# Fitting an antibody to molybdopterin synthase

One arginine on a helix of the target has unusually mixed company: the starting antibody surrounds it with two aspartates, a phenylalanine and an arginine of its own. That target is the catalytic subunit of bacterial molybdopterin synthase. All structures and binding effects described here come from computation rather than measurement.

Target sequence: MTPFTLSQAPLTPETHRTVLQDASAGAYACFEGWVRDHNEGRAVIRLEYEAFEALANLEGARIVQEAITRYGVRAACVHRVGSLEIGDLAVWVGVSAPHRGPAFDACRYIIDEVKHRVPIWKKEHYLDGDSGWVNCEHCAAHARHAHSPG

Starting antibody Fv: VH: EVQLVESGGGVVQPGRSLRLSCAASGFTFKDFPMHWVRQAPGKGPEWVAVIALDPDVTHSADSVKGRFTISRDNSFNTLYLQMNSLGPEDTAVYYCARLHAPGPDEEEPRGIDFWGQGTLVTVSS VL: QSVLTQPPSVSGAPGQRVTISCTGSSSNIGVGFFVHWYQQLPGRAPKLLIFDDSDRPSGVPDRFSGSKSGTSASLAITGLQTEDEAYYYCQSLGDDWRSQVFGGGTKVTVL

Here is the predicted structure of the unmutated complex.
């Protein structure tokens, strides 16, 4: 397991977190992103995630290591790619730290930066048969022309 | 310009203590995790300890755990290393080091981008 | 603690290319991990030479290049010059994902 991983398989937080076990840690904090049944008032029936894998792995690894360096924590992030259904786990972030403060700070840092910097795109399929891609906040800045459907 | 200036080294007998200091200038000290790295004569560097942005969050190498304590005073831009129960294996040049993790909008390099000139600790009977 | 393995020395004539290897494991050099390189001139502190496997800080000539394949990293020096005679160290994150580990160093001798 690496600090940042793209996974075609369903996420298993119990397994993923084992790399974070640390006898000196007093805290574990995590974030789980779930596929919801709606977006902007429309019913969502399934989701697809695509990534520009080389750049996503690079940026994701940088983000997790930034958190490790800044907050003195152990941390990891796994992001699902491929086809997901309502209620599936899209992303897991885990942090172990000496105290709860650094654990929460690093966890928040990782998920915010992943959403801002990592070139992962999602396509939502709506109940009325329409579909659309939803971009990350800063994907255009880091992954312009990488994998942006027209 | 970034400067890191170590002091407090010297010759001591086994079992004694020393306190090293590192004066930092040219950057916002409180915003960087800081490290001590040592280098025994004729050897490669060995990481000793880190202190995170939160001064209560510290980690040390197994070889010094329980004997060495890293701390910082952000009001005076100073990093410290308290070294207790010194033995001959602790003989080295001790470097203050800044390990930088810049964000995407920063052009600074990652890794240990600045090292001090070091202070020599010799543990000899 | 993890170990990064470097050859103790390499040599080359002026103008030649030399390479320095740094061998570790999938938990400190492989995909998702970063290797940094330092140059240490005699009597001086180490200086950052390459970061994030292959990136050069400002002021480092492009005759220095880094690369990584599998669990091994490599530093290449092309157009070798007499001022390149120094010790070179690789560095990565430790297996605990918080400590730092260094290679034992490689002395480059310019013939």
């Amino acid at each position: 397991m690496t600090p940042f991983t793209l996974s075609q398989a369903p996420l298993t937080p119990e397994t993923h977190r084992t790399v974070l076990q640390d006898a000196s840690a007093g805290a574990y904090a995590c974030f789980e992103g779930w596929v919801r049944d709606h977006n902007e008032g429309r019913a969502v029936i399934r989701l697809e995630y695509e990534a520009f894998e080389a750049l996503a792995n690079l940026e994701g690894a940088r983000i997790v290591q930034e958190a490790i360096t800044r907050y003195g924590v152990r941390a990891a992030c796994v992001h699902r790619v491929g086809s997901l259904e309502i209620g599936d786990l899209a992303v897991w972030v885990g942090v172990s730290a000496p105290h709860r403060g650094p654990a929460f700070d690093a966890c928040r840092y990782i998920i915010d930066e992943v959403k801002h910097r990592v070139p992962i795109w999602k396509k939502e399929h709506y109940l009325d048969g329409d579909s659309g891609w939803v971009n990350c906040e800063h994907c255009a800045a880091h992954a312009r022309h990488a994998h942006s459907p027209g | 310009e970034v400067q890191l200036v170590e002091s407090g080294g010297g010759v001591v007998q086994p079992g004694r203590s020393l306190r090293l200091s590192c004066a930092a200038s040219g950057f916002t000290f409180k915003d960087f995790p800081m490290h001590w790295v040592r280098q025994a004569p004729g050897k490669g560097p060995e990481w000793v300890a880190v202190i995170a942005l939160d001064p209560d969050v510290t980690h040390s190498a197994d070889s010094v755990k329980g004997r060495f304590t890293i701390s910082r005073d952000n009001s005076f831009n100073t990093l410290y290393l308290q070294m207790n129960s010194l033995g001959p294996e602790d003989t080295a040049v001790y470097y203050c080091a800044r390990l930088h993790a810049p964000g995407p909008d920063e052009e600074e390099p990652r890794g240990i981008d600045f090292w001090g000139q070091g202070t020599l600790v010799t543990v000899s009977s | 603690q993890s170990v990064l393995t470097q050859p103790p020395s390499v040599s080359g004539a002026p103008g030649q290319r030399v390479t320095i290897s740094c061998t570790g494991s999938s938990s400190n050099i492989g995909v998702g991990f970063f290797v940094h390189w330092y140059q240490q001139l005699p009597g001086r502190a180490p200086k950052l030479l390459i970061f994030d496997d292959s990136d050069r800080p400002s002021g480092v000539p492009d005759r220095f290049s880094g690369s990584k394949s599998g669990t091994s990293a490599s530093l290449a020096i092309t157009g070798l010059q007499t001022e390149d005679e120094a010790y070179y160290y690789c560095q990565s994150l430790g297996d605990d994902w918080r400590s730092q580990v260094f290679g034992g160093g490689t002395k480059v001798t310019v013939l």

Antibody residues are labelled heavy or light, and unlabelled residues belong to the target. Numbering is sequential along each chain. Each candidate is built from the best design so far, the baseline, and compared with it.

## 1. Light F34Y + light L93S + light D96N

This candidate scores far below the starting design. Originally, light F34 rests against L58, A61, R62 and Q65, light L93 grazes Q65 and I68, and the light D96 backbone hydrogen-bonds to R74. The variant cannot be placed reliably, so contacts cannot explain the drop.

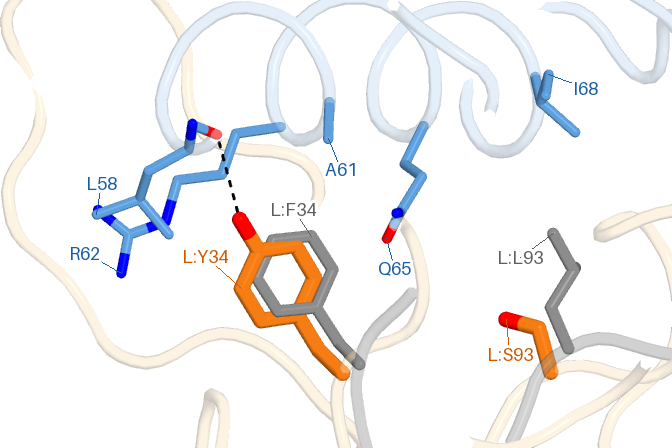
Light F34Y + light L93S near L58, A61, R62, Q65 and I68, with old side chains gray, new ones orange and target residues blue. The close-ups each come from a single predicted structure, whose polar contacts are dashed; a bond that most other predictions lack is treated as absent in the text.

## 2. Heavy A101N + heavy P104D + light F33W

Predicted affinity increases, and all three replacements enter the baseline. Heavy N101 keeps alanine's backbone hydrogen bond to R70 and adds a hydrogen bond to T69. Where proline simply touched R117, heavy D104 forms a salt bridge and also hydrogen-bonds to H116. Light W33 trades T2 for Q65 and I68. The polar pairings plausibly help, though no replacement is tested alone.

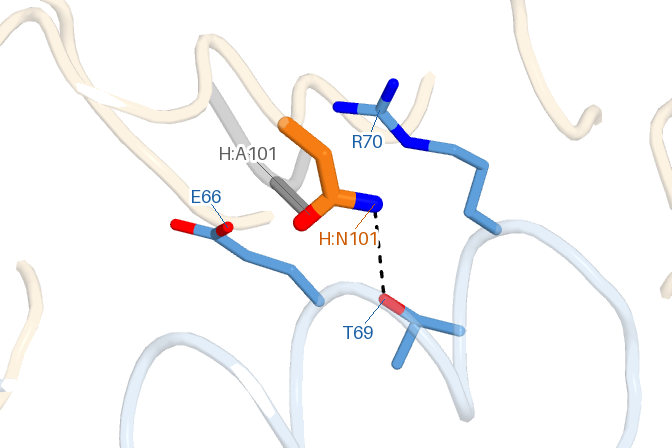
Heavy A101N beside E66, T69 and R70.

## 3. Heavy R110L + light F34Y + light D95A

The modelled interface deteriorates. Leucine at heavy 110 removes a positive charge near R62 and R117 but sacrifices the E66 salt bridge, which may matter more. Light Y34 loses A61 and the backbone hydrogen bond to Q65, while light A95 gives up a faint contact with R74.

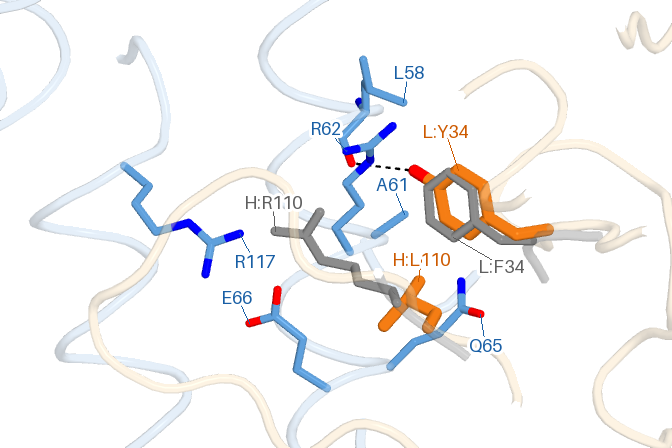
Light F34Y + heavy R110L near L58, R62, Q65, E66 and R117.

## 4. Heavy L53I + heavy D54I + heavy N101K

The result is a poorer predicted binder. The isoleucines add packing against Y71 and P102, but heavy K101 loses asparagine's hydrogen bonds to T69 and R70. A long, positive side chain probably sits badly beside that arginine.

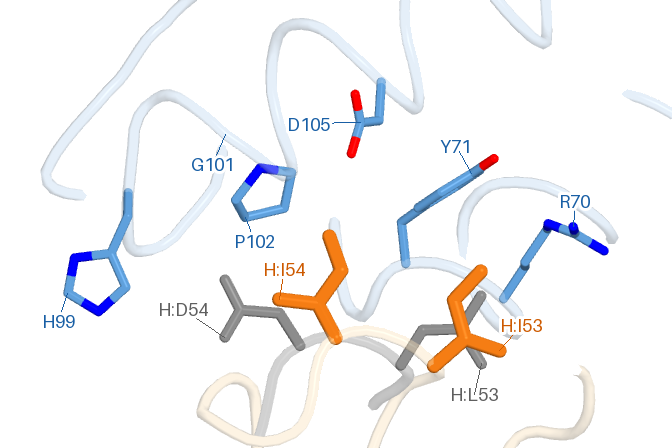
Heavy L53I + heavy D54I near R70, Y71, H99 and P102.

## 5. Heavy D104P + light W33F + light W97F

Predicted affinity decreases sharply. Restoring proline removes the bonds to H116 and R117, and light F33 lets go of Q65 and I68. Light F97 keeps V19 but exchanges R74 for T2, P3 and A76. Heavy N101, though unchanged, also loses its hydrogen bonds, suggesting a loosened CDR-H3 loop.

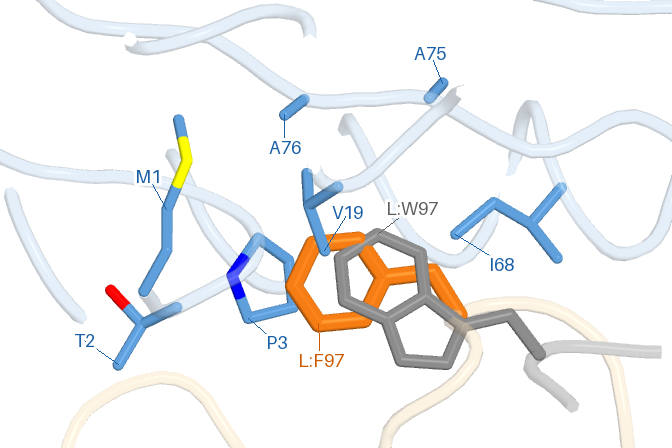
Light W97F among T2, P3, V19 and A76.

## 6. Heavy R110N + light L93F + light W97L

By the score, this combination is far inferior. Light F93 extends its packing from I68 to Q65 and T69, but heavy N110 loses the E66 salt bridge, and light L97 leaves V19 and R74 for M1. Losing both a charge pair and a broad aromatic surface likely outweighs the gain.

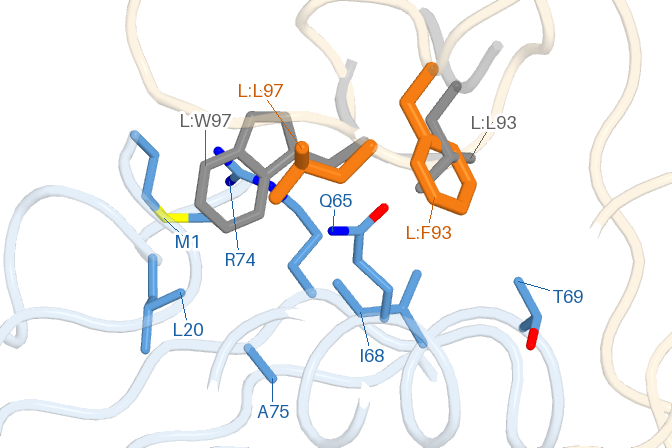
Light W97L + light L93F near M1, Q65, I68, T69 and R74.

## 7. Heavy L53E + light V31L + light W33Y + light D55N

The candidate scores below the baseline. Heavy E53 gains a salt bridge to R70 but loses the backbone hydrogen bond there. Light L31 loosens from P3, light Y33 loses I68, and neutral light N55 cannot keep the salt bridge to R62. The new charge pair apparently fails to compensate.

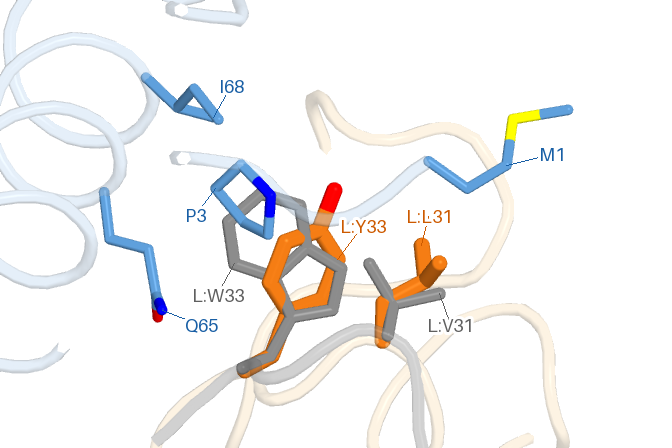
Light W33Y + light V31L beside M1, P3, Q65 and I68.

## 8. Heavy L53N + heavy L99D + light D52K + light L93K

This is a far poorer predicted binder. The old residues contact R70, T69, R62 and I68, respectively, while the new ones have no dependable pose. Reversing the charge that faces R62 is a reasonable suspect, but an unconfirmed one.

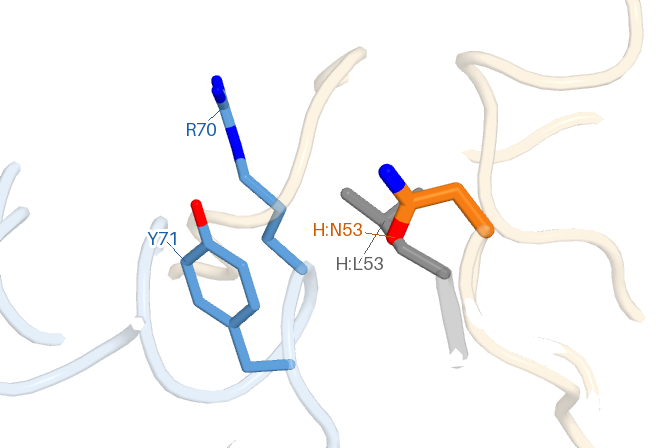
Heavy L53N near R70 and Y71, with the variant overlaid on the baseline's pose.

## 9. Heavy G103E + heavy D104K + light D52E

The modelled interface deteriorates greatly. Heavy E103 trades glycine's backbone hydrogen bond to R117 for a salt bridge with R70, and heavy K104 loses both H116 and R117. Light E52 still pairs with R62. The likelier trouble is therefore in the heavy loop, where lysine would repel R117.

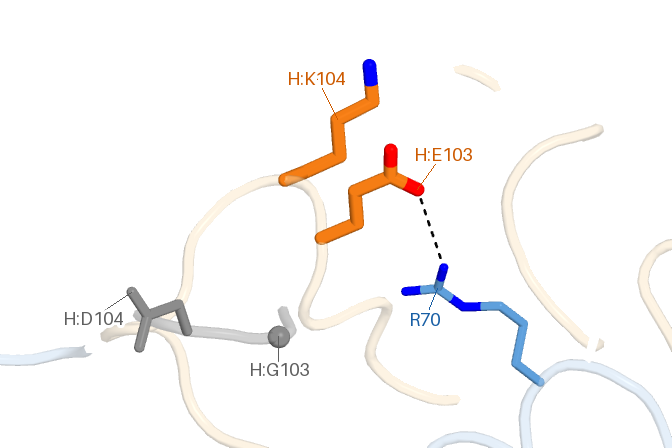
Heavy D104K + heavy G103E with R70, the old binder overlaid on the new pose.

## 10. Heavy D56E + light F34Y + light D52Q

Predicted affinity decreases. Either acid at heavy 56 only skims H99. Light Y34, however, loses L58 and A61, and light Q52 loses the R62 salt bridge, so a weaker hold on this helix may be responsible.

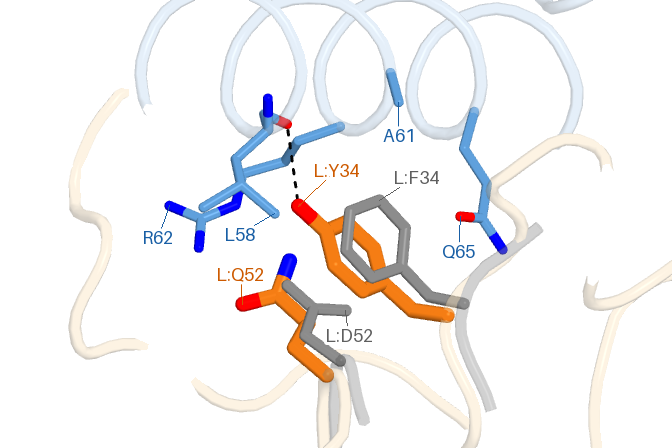
Light F34Y + light D52Q against L58, A61, R62 and Q65.

## 11. Heavy P33V + heavy L99D + light V31F + light W97F

This candidate is superior by the score and becomes the baseline. Heavy V33 settles against T69 and R70, which proline only brushed, and heavy D99 keeps the T69 contact. Light F31 spreads from P3 to M1, T2 and V19, while light F97 adds I68 to V19 and R74. Broader packing is a plausible shared explanation.

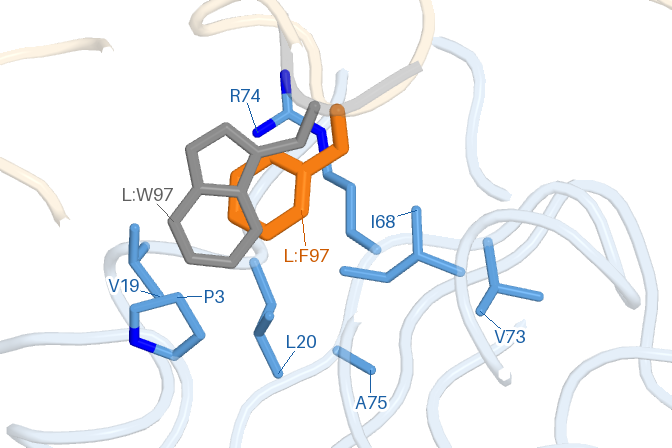
Light W97F among V19, I68 and R74.

## 12. Heavy V33F + heavy D104Q + light F34N

The variant scores far below the baseline, and its pose is too uncertain to show why. Chemically, it adds bulk beside T69 and R70, removes the charge paired with R117, and takes away the ring covering L58, A61, R62 and Q65.

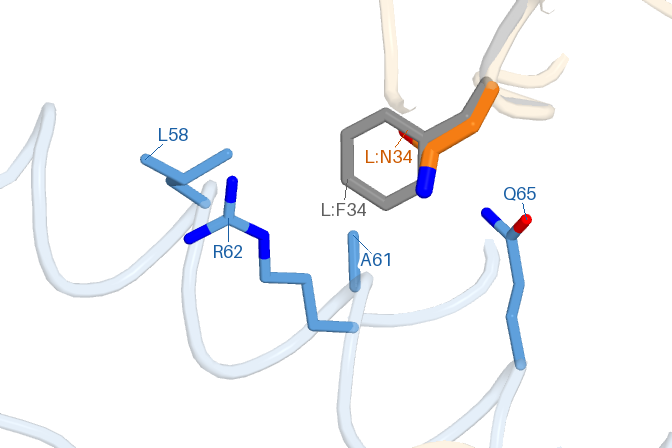
Light F34N near L58, A61, R62 and Q65, with the variant overlaid on the baseline's pose.

## 13. Light F31Y + light W33F + light F97W

The modelled interface improves, and all three replacements carry forward. Light Y31 retains phenylalanine's packing and adds a hydrogen bond to the T2 backbone. The larger light W97 additionally reaches L20 and A75. Light F33 gives up Q65 and I68, but the neighbouring light G32 regains a backbone hydrogen bond to Q65. These rings may fit better as a set.

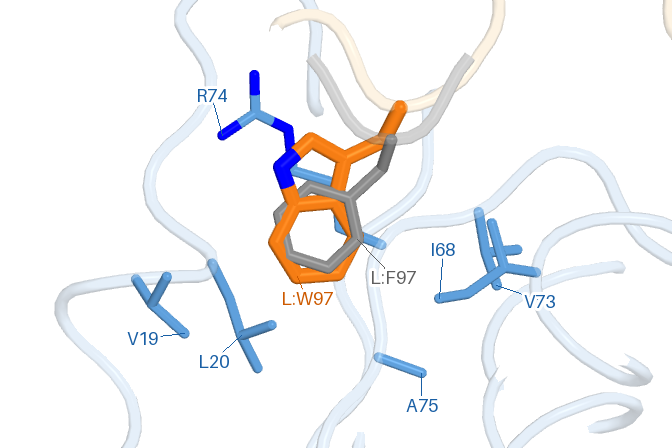
Light F97W among V19, L20, I68, R74 and A75.

## 14. Heavy V57A + light Y31I + light D55N

Predicted affinity decreases steeply. Heavy 57 is peripheral before and after. Light I31 loses tyrosine's hydrogen bond and nearly all its packing, and light N55 breaks a salt bridge to R62. Either light-chain loss could contribute.

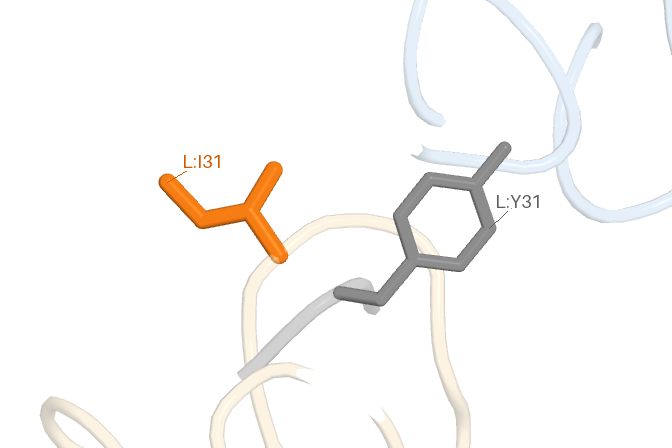
Light Y31I, with the old binder overlaid on the new pose and no target residue near enough to draw.

## 15. Heavy N101L + heavy R110Y + light D96N

This design is inferior by the score. Heavy L101 lies against T69 and R70 but lacks asparagine's hydrogen bonds to E66 and R70. Heavy Y110 keeps R62 contact without the E66 salt bridge, and light 96 remains marginal beside R74. Packing seems a poor substitute for polar pairing here.

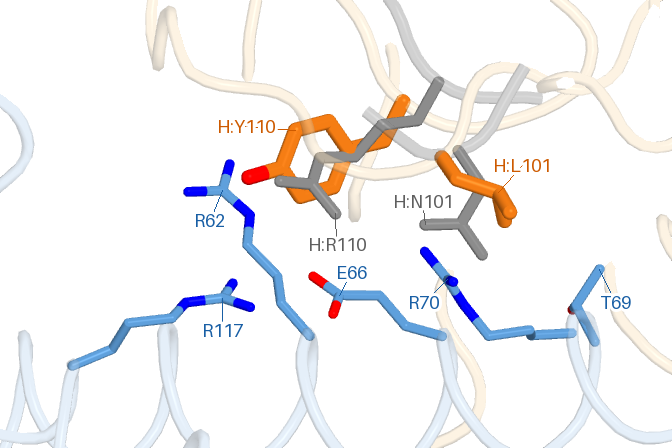
Heavy R110Y + heavy N101L near R62, E66, T69, R70 and R117.

## The resulting design

Candidate 13 is the best overall and scores far above the start. Its net replacements are heavy P33V + heavy L99D + heavy A101N + heavy P104D + light V31Y.

Final antibody Fv: VH: EVQLVESGGGVVQPGRSLRLSCAASGFTFKDFVMHWVRQAPGKGPEWVAVIALDPDVTHSADSVKGRFTISRDNSFNTLYLQMNSLGPEDTAVYYCARDHNPGDDEEEPRGIDFWGQGTLVTVSS VL: QSVLTQPPSVSGAPGQRVTISCTGSSSNIGYGFFVHWYQQLPGRAPKLLIFDDSDRPSGVPDRFSGSKSGTSASLAITGLQTEDEAYYYCQSLGDDWRSQVFGGGTKVTVL

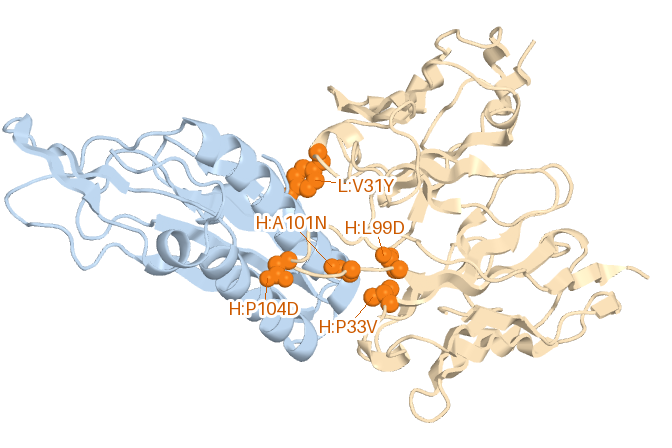
The final complex, with the target pale blue, the binder pale orange and side chains that differ from the start as orange spheres.

## What this target wants

Because the replacements come in groups, preferences at single positions are inferences. On the light chain, the predictions favor aromatic cover: light Y31 over the target's N-terminus, light W97 against V19, L20 and I68, and light F34 along the helix from L58 to Q65. They also favor acids at light 52 and light 55, facing R62.

On the heavy chain, they favor mostly polar partners: heavy N101 beside E66 and R70, heavy D104 by R117, and heavy R110 paired with E66 despite the positive charges nearby. Heavy L53 holds R70 through packing and a backbone hydrogen bond.

The predictions argue against neutralizing the acids around R62, placing lysine at heavy 101 or heavy 104, and swapping the rings at light 31 or light 97 for aliphatic side chains. Light F34 also looks best left alone, since every candidate that replaces it, even with tyrosine, scores below its baseline.